# Tuning a helical minibinder against a SecY-interacting protein

The most distinctive residue of this site was an arginine on a target helix, which hydrogen-bonded to the starting binder's backbone where its second helix ran into a loop. The target was a SecY-interacting protein from Oceanospirillaceae, possibly a single domain of it, and the binder had 63 residues and three helices.

Target sequence: MTQSASTAQALDRFIDRVLEHQLQQAGRLPLIAFDTQWRSDCYQSEADAGTPTQWRPVRQADISDLFERIGLALEQPIHPDIVTFYSRYWSDPLPALHQSDRLTLLQLWNPEDGERLRSNLLGHALMKTRQKQPLTLFFATTEPDDMFISLNNNDGSVWLEAPGKKPLRKIADSLTAFLDALQPDTLQDQE

Starting binder: METLKEEAKETVSRLTPKEIQRLVDELVEKIMEVEDVDSEEFMRLAWELYYYSSLLWERYRRR

Predicted structure:
Amino acid sequence: MTQSASTAQALDRFIDRVLEHQLQQAGRLPLIAFDTQWRSDCYQSEADAGTPTQWRPVRQADISDLFERIGLALEQPIHPDIVTFYSRYWSDPLPALHQSDRLTLLQLWNPEDGERLRSNLLGHALMKTRQKQPLTLFFATTEPDDMFISLNNNDGSVWLEAPGKKPLRKIADSLTAFLDALQPDTLQDQE
Amino acid sequence: METLKEEAKETVSRLTPKEIQRLVDELVEKIMEVEDVDSEEFMRLAWELYYYSSLLWERYRRR
């Protein structure tokens, strides 16, 4: 499986900014209700179901064939930046700002979440193929509504997209550049 | 669009992630059946596919 050292380092830098920002703003890690049916290494402690529990992004330890399987289904390898982006950490989605515009970076919470991502990426890719558009791979949602941010699988460029349309505007030359331009936003408790 | 989105949000608040995934799978099947990829029908289905998929990305935070 091909990964990107440049994007891995950019993601590490961004995660550091997220944690620093969170501790400055809230004085503690964010809380999420402990879900015994949806476990994750992100929980900082074991708890009874429903108990507000601190969590943080944590590195993935296991090697997964998730993106190898996606690439086989799409008959092309998945860009290393996307592989790295989804394979480096377990995390809840991460709010951020890009040039003052709010967005949410998608991440994977646990290995089962990976299969849901695979299904959704394949559905998106099918739509692109039906419309004879280049393959893009989404990795963030934006505010306000109806748009998402994707990576062009061919050249790694980052674009703003709307469903069913051609990509609207190039945002960055690479995922590395995009991540290094992000500022963290505060993680909200989910109690 | 705003009314449709508001109604969809209310409906989804009562659904499990598994039920939302089933809606997504049904939308993919409907999209495959639409012949005209430039039609309003195709564009609406594409929007719905995105909307319900994005809720799965965020819904797992709200357990």

Nothing was measured in a lab: all structures and outcomes were computed predictions. Each trial made substitutions in the best binder so far, the incumbent, and was compared with it.

## Trial 1: Valine 34 to threonine

The binder's Val34, in that loop, hydrogen-bonded through its backbone to target Arg130. With threonine introduced, binding was predicted to stay about the same, and valine stayed. Thr34 made the same bond, which presumably depended little on the side chain.

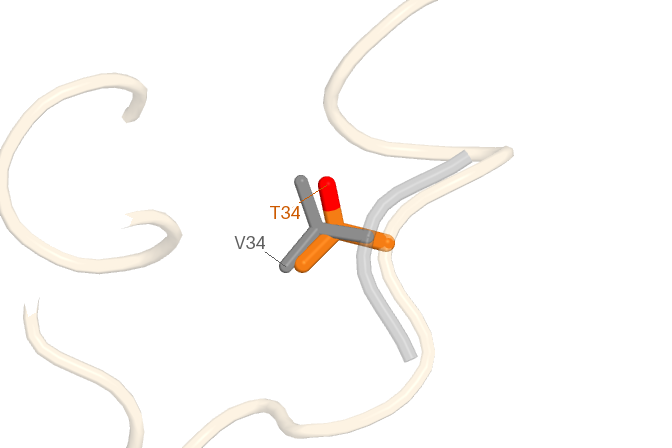
Valine 34 to threonine, with the old side chain gray and the new one orange; target residues, otherwise blue, were too distant to draw. Only one of the repeated predictions is pictured each time, with dashes for its possible hydrogen bonds; the text counts only contacts that most of the models share.

## Trial 2: Glutamate 58 to leucine

Glu58, on the binder's third helix, only grazed target Thr141. The predicted effect of leucine was favorable, and this became the incumbent. Leu58 rested against target Pro93, whose nonpolar ring probably suited a hydrocarbon neighbor better than a carboxylate.

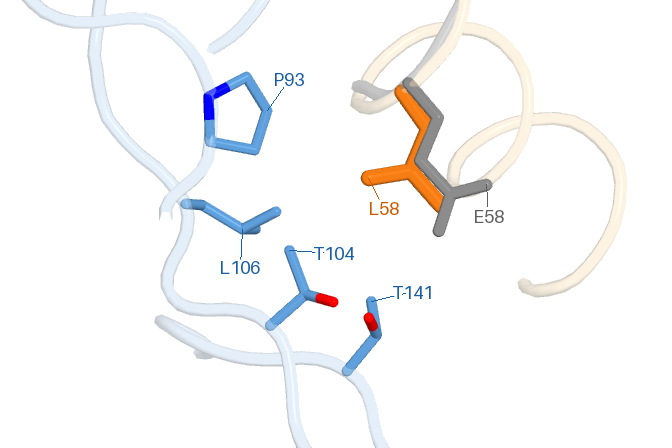
Glutamate 58 to leucine, with target Pro93, Thr104, Leu106 and Thr141.

## Trial 3: Tryptophan 57 to valine

The binder's Trp57 lay against target Leu106, Asn120 and Phe138, and hydrogen-bonded to Asn120. Valine left the modelled hold looser and was dropped. Val57 contacted only target Arg116, apparently being too short to span the surface that the indole had covered. Its side chain also had no hydrogen bond donor.

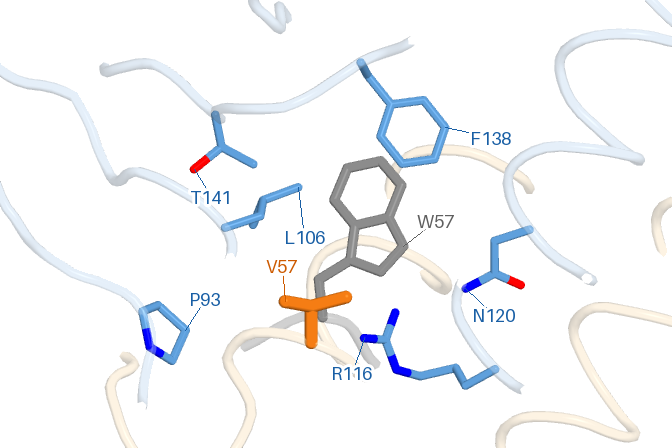
Tryptophan 57 to valine, with target Leu106, Arg116, Asn120 and Phe138.

## Trial 4: Aspartate 25 to methionine

Asp25, on the binder's second helix, brushed target Ser119. Methionine appeared detrimental to predicted binding, so aspartate stayed. Met25 found no steady partner, while binder Trp57 traded target Asn120 and Phe138 for Leu108. The cost may therefore have been indirect, through the seating of that tryptophan.

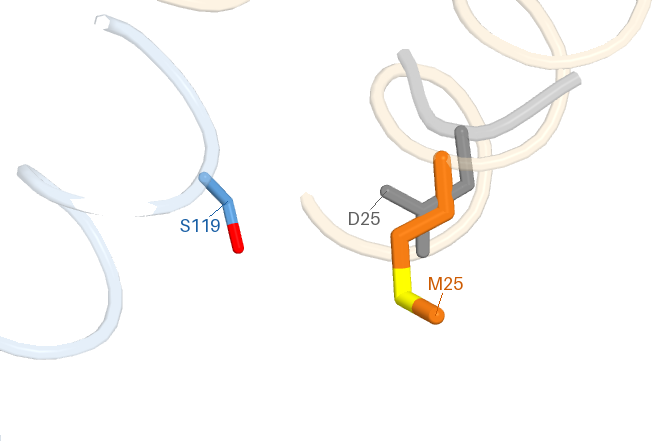
Aspartate 25 to methionine, with target Ser119.

## Trial 5: Valine 34, phenylalanine 42 and leucine 58 to isoleucine

In the incumbent, Val34 bonded to target Arg130, Phe42 on the third helix covered target Met127, Arg130 and Gln131, and Leu58 met target Pro93. Basically, the three isoleucines pushed predicted binding sharply downward, and none was kept.

Ile34 retained the backbone bond, but Ile42 reached only Met127, and Ile58 left Pro93 to graze target Thr141. Lost packing at two positions was a plausible cause, though the blame could not be apportioned.

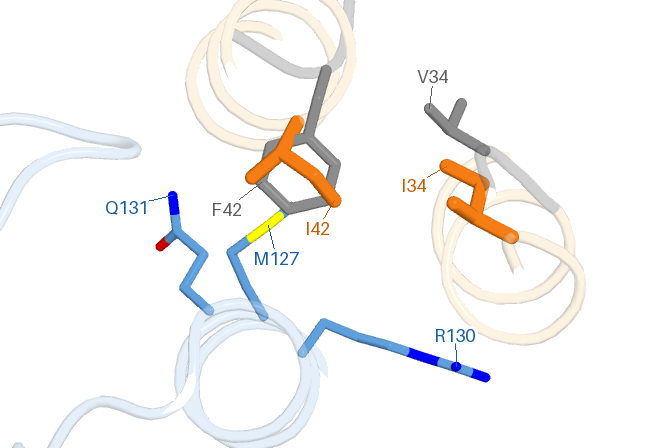
Phenylalanine 42 and valine 34 to isoleucine, with target Met127, Arg130 and Gln131.

## Trial 6: Glutamate 33 to tyrosine

Glu33, ending the binder's second helix, had only a glancing contact with target Arg130. Relative to the incumbent, the tyrosine variant was expected to bind about the same, and it was not adopted. Tyr33 stayed just as peripheral, which suggested that neither charge nor ring was doing much here.

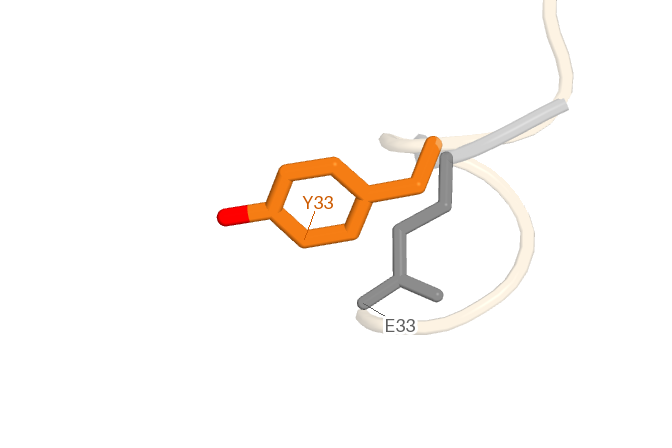
Glutamate 33 to tyrosine, with no target residue near enough to draw.

## Trial 7: Glutamine 21 to leucine

Gln21, on the binder's second helix, lightly touched target Arg116, Ser119 and Asn120. With leucine introduced, binding was predicted to weaken, and the incumbent stood. Leu21 made no lasting contact, and binder Trp57 exchanged target Asn120 and Phe138 for Gln107 and Leu108. This polar patch probably suited an amide better than a hydrocarbon.

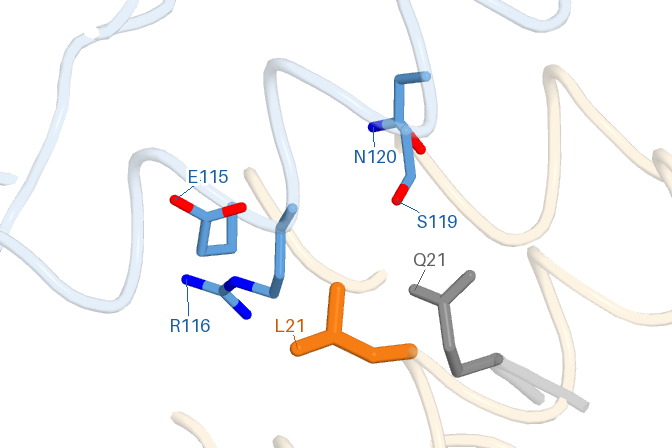
Glutamine 21 to leucine, with target Glu115, Arg116, Ser119 and Asn120.

## Trial 8: Aspartate 25 to valine

The binder's Asp25 sat just within reach of target Ser119. The computed effect of valine was detrimental, and it was discarded. Like methionine, Val25 had no steady contact, and binder Trp57 again lost target Asn120. Similar results from two differently shaped nonpolar residues suggested that the aspartate's polarity or charge mattered.

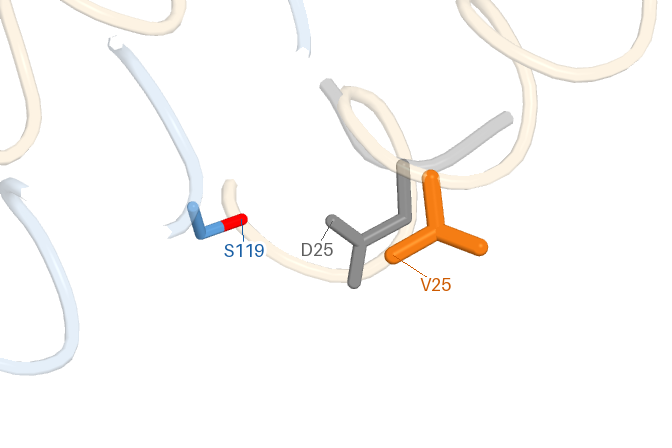
Aspartate 25 to valine, with target Ser119.

## Trial 9: Phenylalanine 42 and tyrosine 50 to tryptophan, leucine 58 to tyrosine

Binder Phe42 covered target Met127, Arg130 and Gln131, and binder Leu58 met target Pro93. Between them, Tyr50 leaned on target Phe148 and Pro163 and bonded to the Met147 backbone. The larger aromatics left the predicted hold about as it was, so the incumbent remained.

On the target, Trp42 added a hydrogen bond to the Gly164 backbone, Trp50 gained Phe138 and Thr141 but lost Met147, and Tyr58 bonded to Thr141. Binder Trp57 lost target Asn120, so gains and losses may have cancelled.

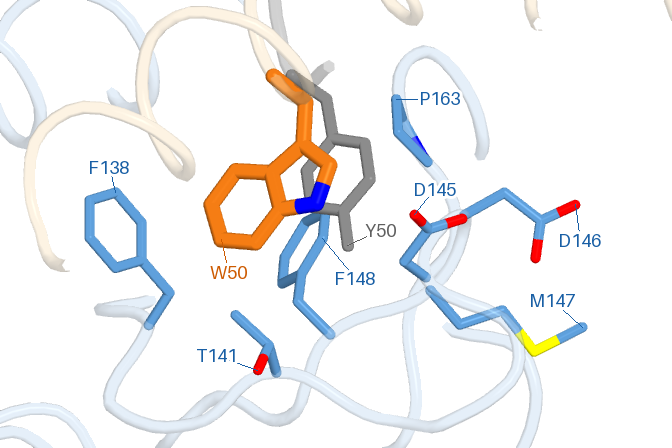
Tyrosine 50 to tryptophan, with target Phe138, Thr141, Met147, Phe148 and Pro163.

## Trial 10: Alanine 46 to valine

Ala46, on the binder's third helix, touched target Met127. Valine appeared strongly beneficial to predicted binding and was carried forward.

Val46 settled against target Pro163. Binder Tyr50 switched its hydrogen bond from target Met147 to His124, also packing against that histidine, and binder Arg59 reached target Asp92. The two extra methyl groups probably filled a gap and helped reseat the neighboring tyrosine.

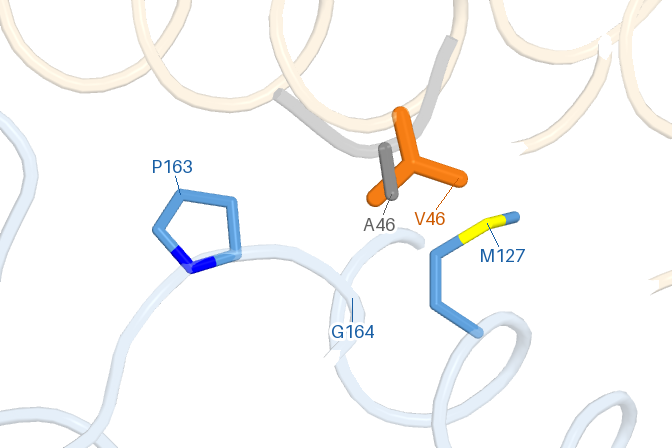
Alanine 46 to valine, with target Met127, Pro163 and Gly164.

## Trial 11: Glutamine 21 to tyrosine

The binder's Gln21 still skimmed target Arg116, Ser119 and Asn120. Basically, tyrosine pushed computed binding far downward, and glutamine stayed.

Tyr21 packed against Arg116 and hydrogen-bonded to it, but the whole binder shifted, and its Trp57 lost target Phe138 and Thr141. Together with the leucine result, this suggested a position needing a side chain both polar and slender.

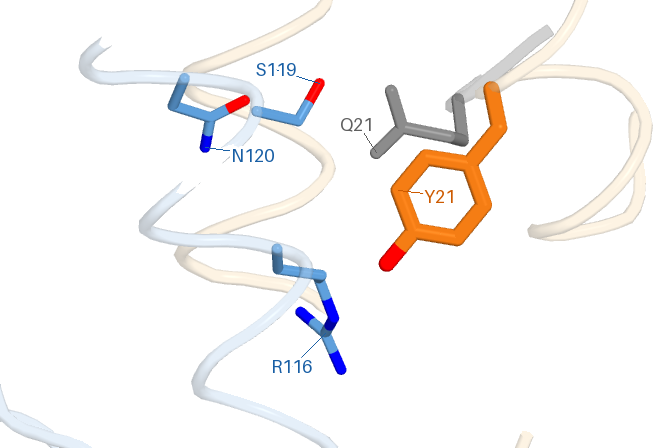
Glutamine 21 to tyrosine, with target Arg116, Ser119 and Asn120.

## Trial 12: Valine 12 to glycine

Val12, on the binder's first helix, had no regular contact with the target. Relative to the incumbent, the glycine variant was expected to bind worse, and it was set aside. Gly12 had no partner either, yet binder Tyr50 lost target His124. Glycine favors helices poorly and offers little packing, so it may have loosened the fold behind the interface.

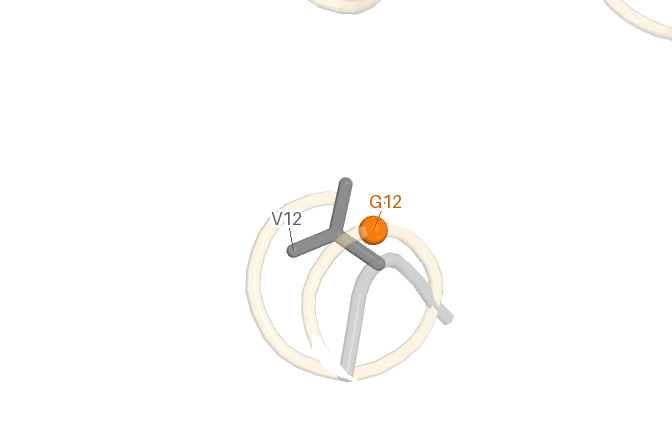
Valine 12 to glycine, with no target residue near enough to draw.

## Trial 13: Methionine 32 to glutamine, phenylalanine 42 to tryptophan, serine 53 to valine

In the incumbent, Met32 rested on target Leu126, Phe42 lay against target Arg130 and Gln131, and Ser53 grazed target Asn120. The three substitutions left the predicted hold tighter, and all entered the incumbent.

Gln32 hydrogen-bonded to Arg130, Trp42 kept the phenylalanine's partners, and Val53 packed against Asn120. Binder Gln21 gained bonds to target Ser119 and Asn120, although binder Trp57 lost some packing. The added bonds plausibly helped, but no substitution was tested alone.

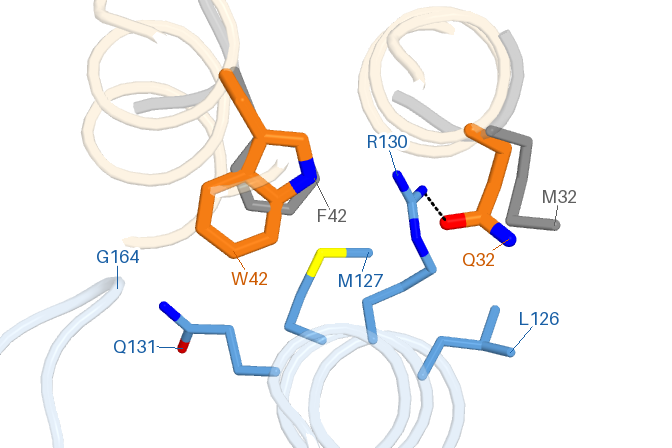
Phenylalanine 42 to tryptophan and methionine 32 to glutamine, with target Leu126, Met127, Arg130 and Gln131.

## Trial 14: Lysine 9 to arginine, leucine 56 to asparagine, arginine 61 to lysine

On the binder, Lys9 brushed target Asp145, Leu56 leaned on target Arg116, and Arg61 formed salt bridges with target Asp92 and Asp113 while resting on Trp109. With all three substitutions introduced, binding was predicted to stay about the same, and none was retained.

Arg9 formed a salt bridge with Asp145 and Asn56 made a backbone hydrogen bond with Arg116, while Lys61 merely grazed target Gln190. The new charge pair may have offset the lost ones.

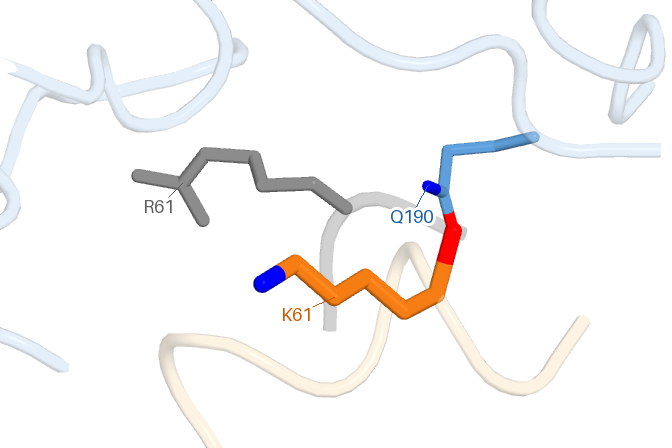
Arginine 61 to lysine, with target Gln190 and the old binder laid onto the new pose.

## Trial 15: Glutamate 35 to leucine, tyrosine 50 to arginine, tyrosine 60 to asparagine

Binder Glu35 made a backbone bond with target Arg130, and binder Tyr60 met target Trp38. Binder Tyr50 bonded to target His124 amid Met127, Phe148 and Pro163. The combined effect on predicted binding was severely detrimental, and the incumbent stood.

Leu35 and binder Ile31 both lacked the earlier Arg130 bonds, Arg50 lost His124 and Met127, and Asn60 had no steady partner. Placing a charge among largely nonpolar residues was probably costly, but any of the three could have contributed.

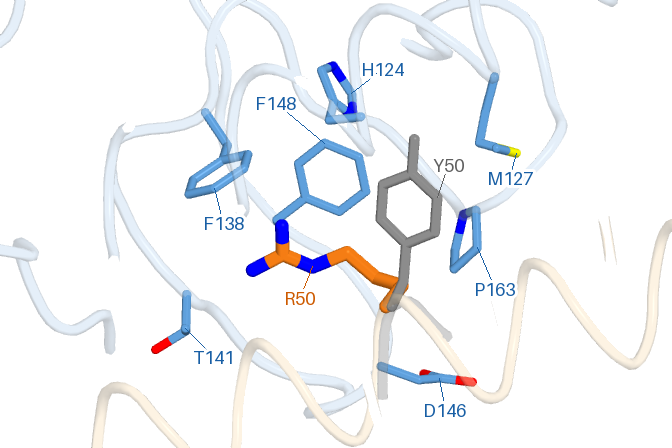
Tyrosine 50 to arginine, with target His124, Met127, Phe138, Phe148 and Pro163.

## Trial 16: Glutamine 32 to asparagine, valine 53 to alanine, arginine 61 to glutamine

In the incumbent, Gln32 bonded to target Arg130, Val53 met target Asn120, and Arg61 engaged target Asp92, Asp113 and Trp109. Shortening all three appeared highly detrimental to modelled binding, and the variant was rejected.

Asn32 lost the hydrogen bond, Ala53 scarcely reached Asn120, and Gln61 lay against target Trp38 without salt bridges. Reduced reach and lost charge were likely causes, though their shares were unknown.

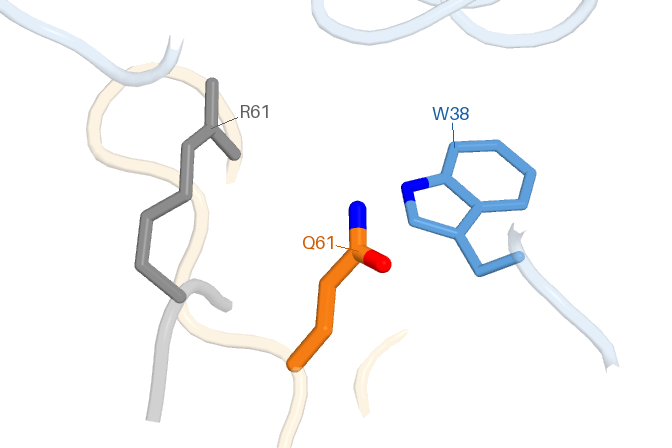
Arginine 61 to glutamine, with target Trp38 and the old binder laid onto the new pose.

## What this target wanted from a binder

The best design came from trial 13 and was predicted to bind far better than the start. It carried five substitutions, giving Gln32, Trp42, Val46, Val53 and Leu58.

Final binder: METLKEEAKETVSRLTPKEIQRLVDELVEKIQEVEDVDSEEWMRLVWELYYYVSLLWLRYRRR

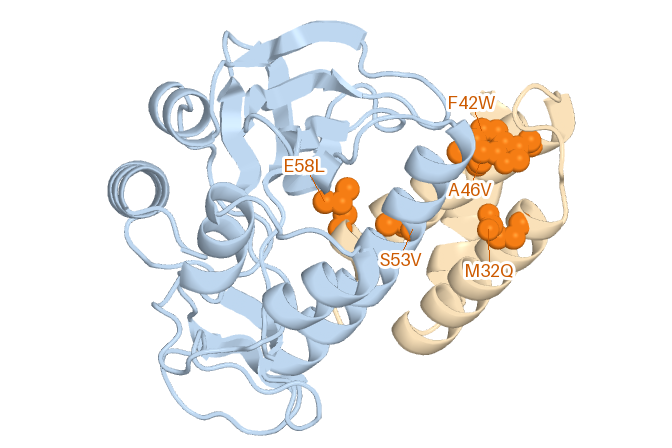
The final complex, with the target pale blue, the binder pale orange and the side chains that differ from the start as orange spheres.

The predictions favored a largely nonpolar face on the binder's third helix. That meant valine at 46 against target Pro163, an aromatic at 42 over target Arg130 and Gln131, an aromatic at 50 beside target Phe148, and tryptophan at 57 between target Leu106 and Asn120. Leucine was preferred to glutamate at 58, ending up against target Thr104 and Thr141, and valine at 53 belonged to a favorable combination.

Around that face, they favored polar partners: binder backbone groups and Gln32 for target Arg130, binder Gln21 and Asp25 near target Ser119, and positive charges such as binder Lys5 and Arg61 for the target's aspartates. Support for Gln32 and Arg61 came only from grouped substitutions, and Lys5 was never varied.

They disfavored nonpolar residues at binder positions 21 and 25, a bulky ring at 21, a small side chain at 57 and glycine at 12. Combinations that shrank residue 42, put a charge at 50, or shortened 32, 53 and 61 together also brought large predicted losses.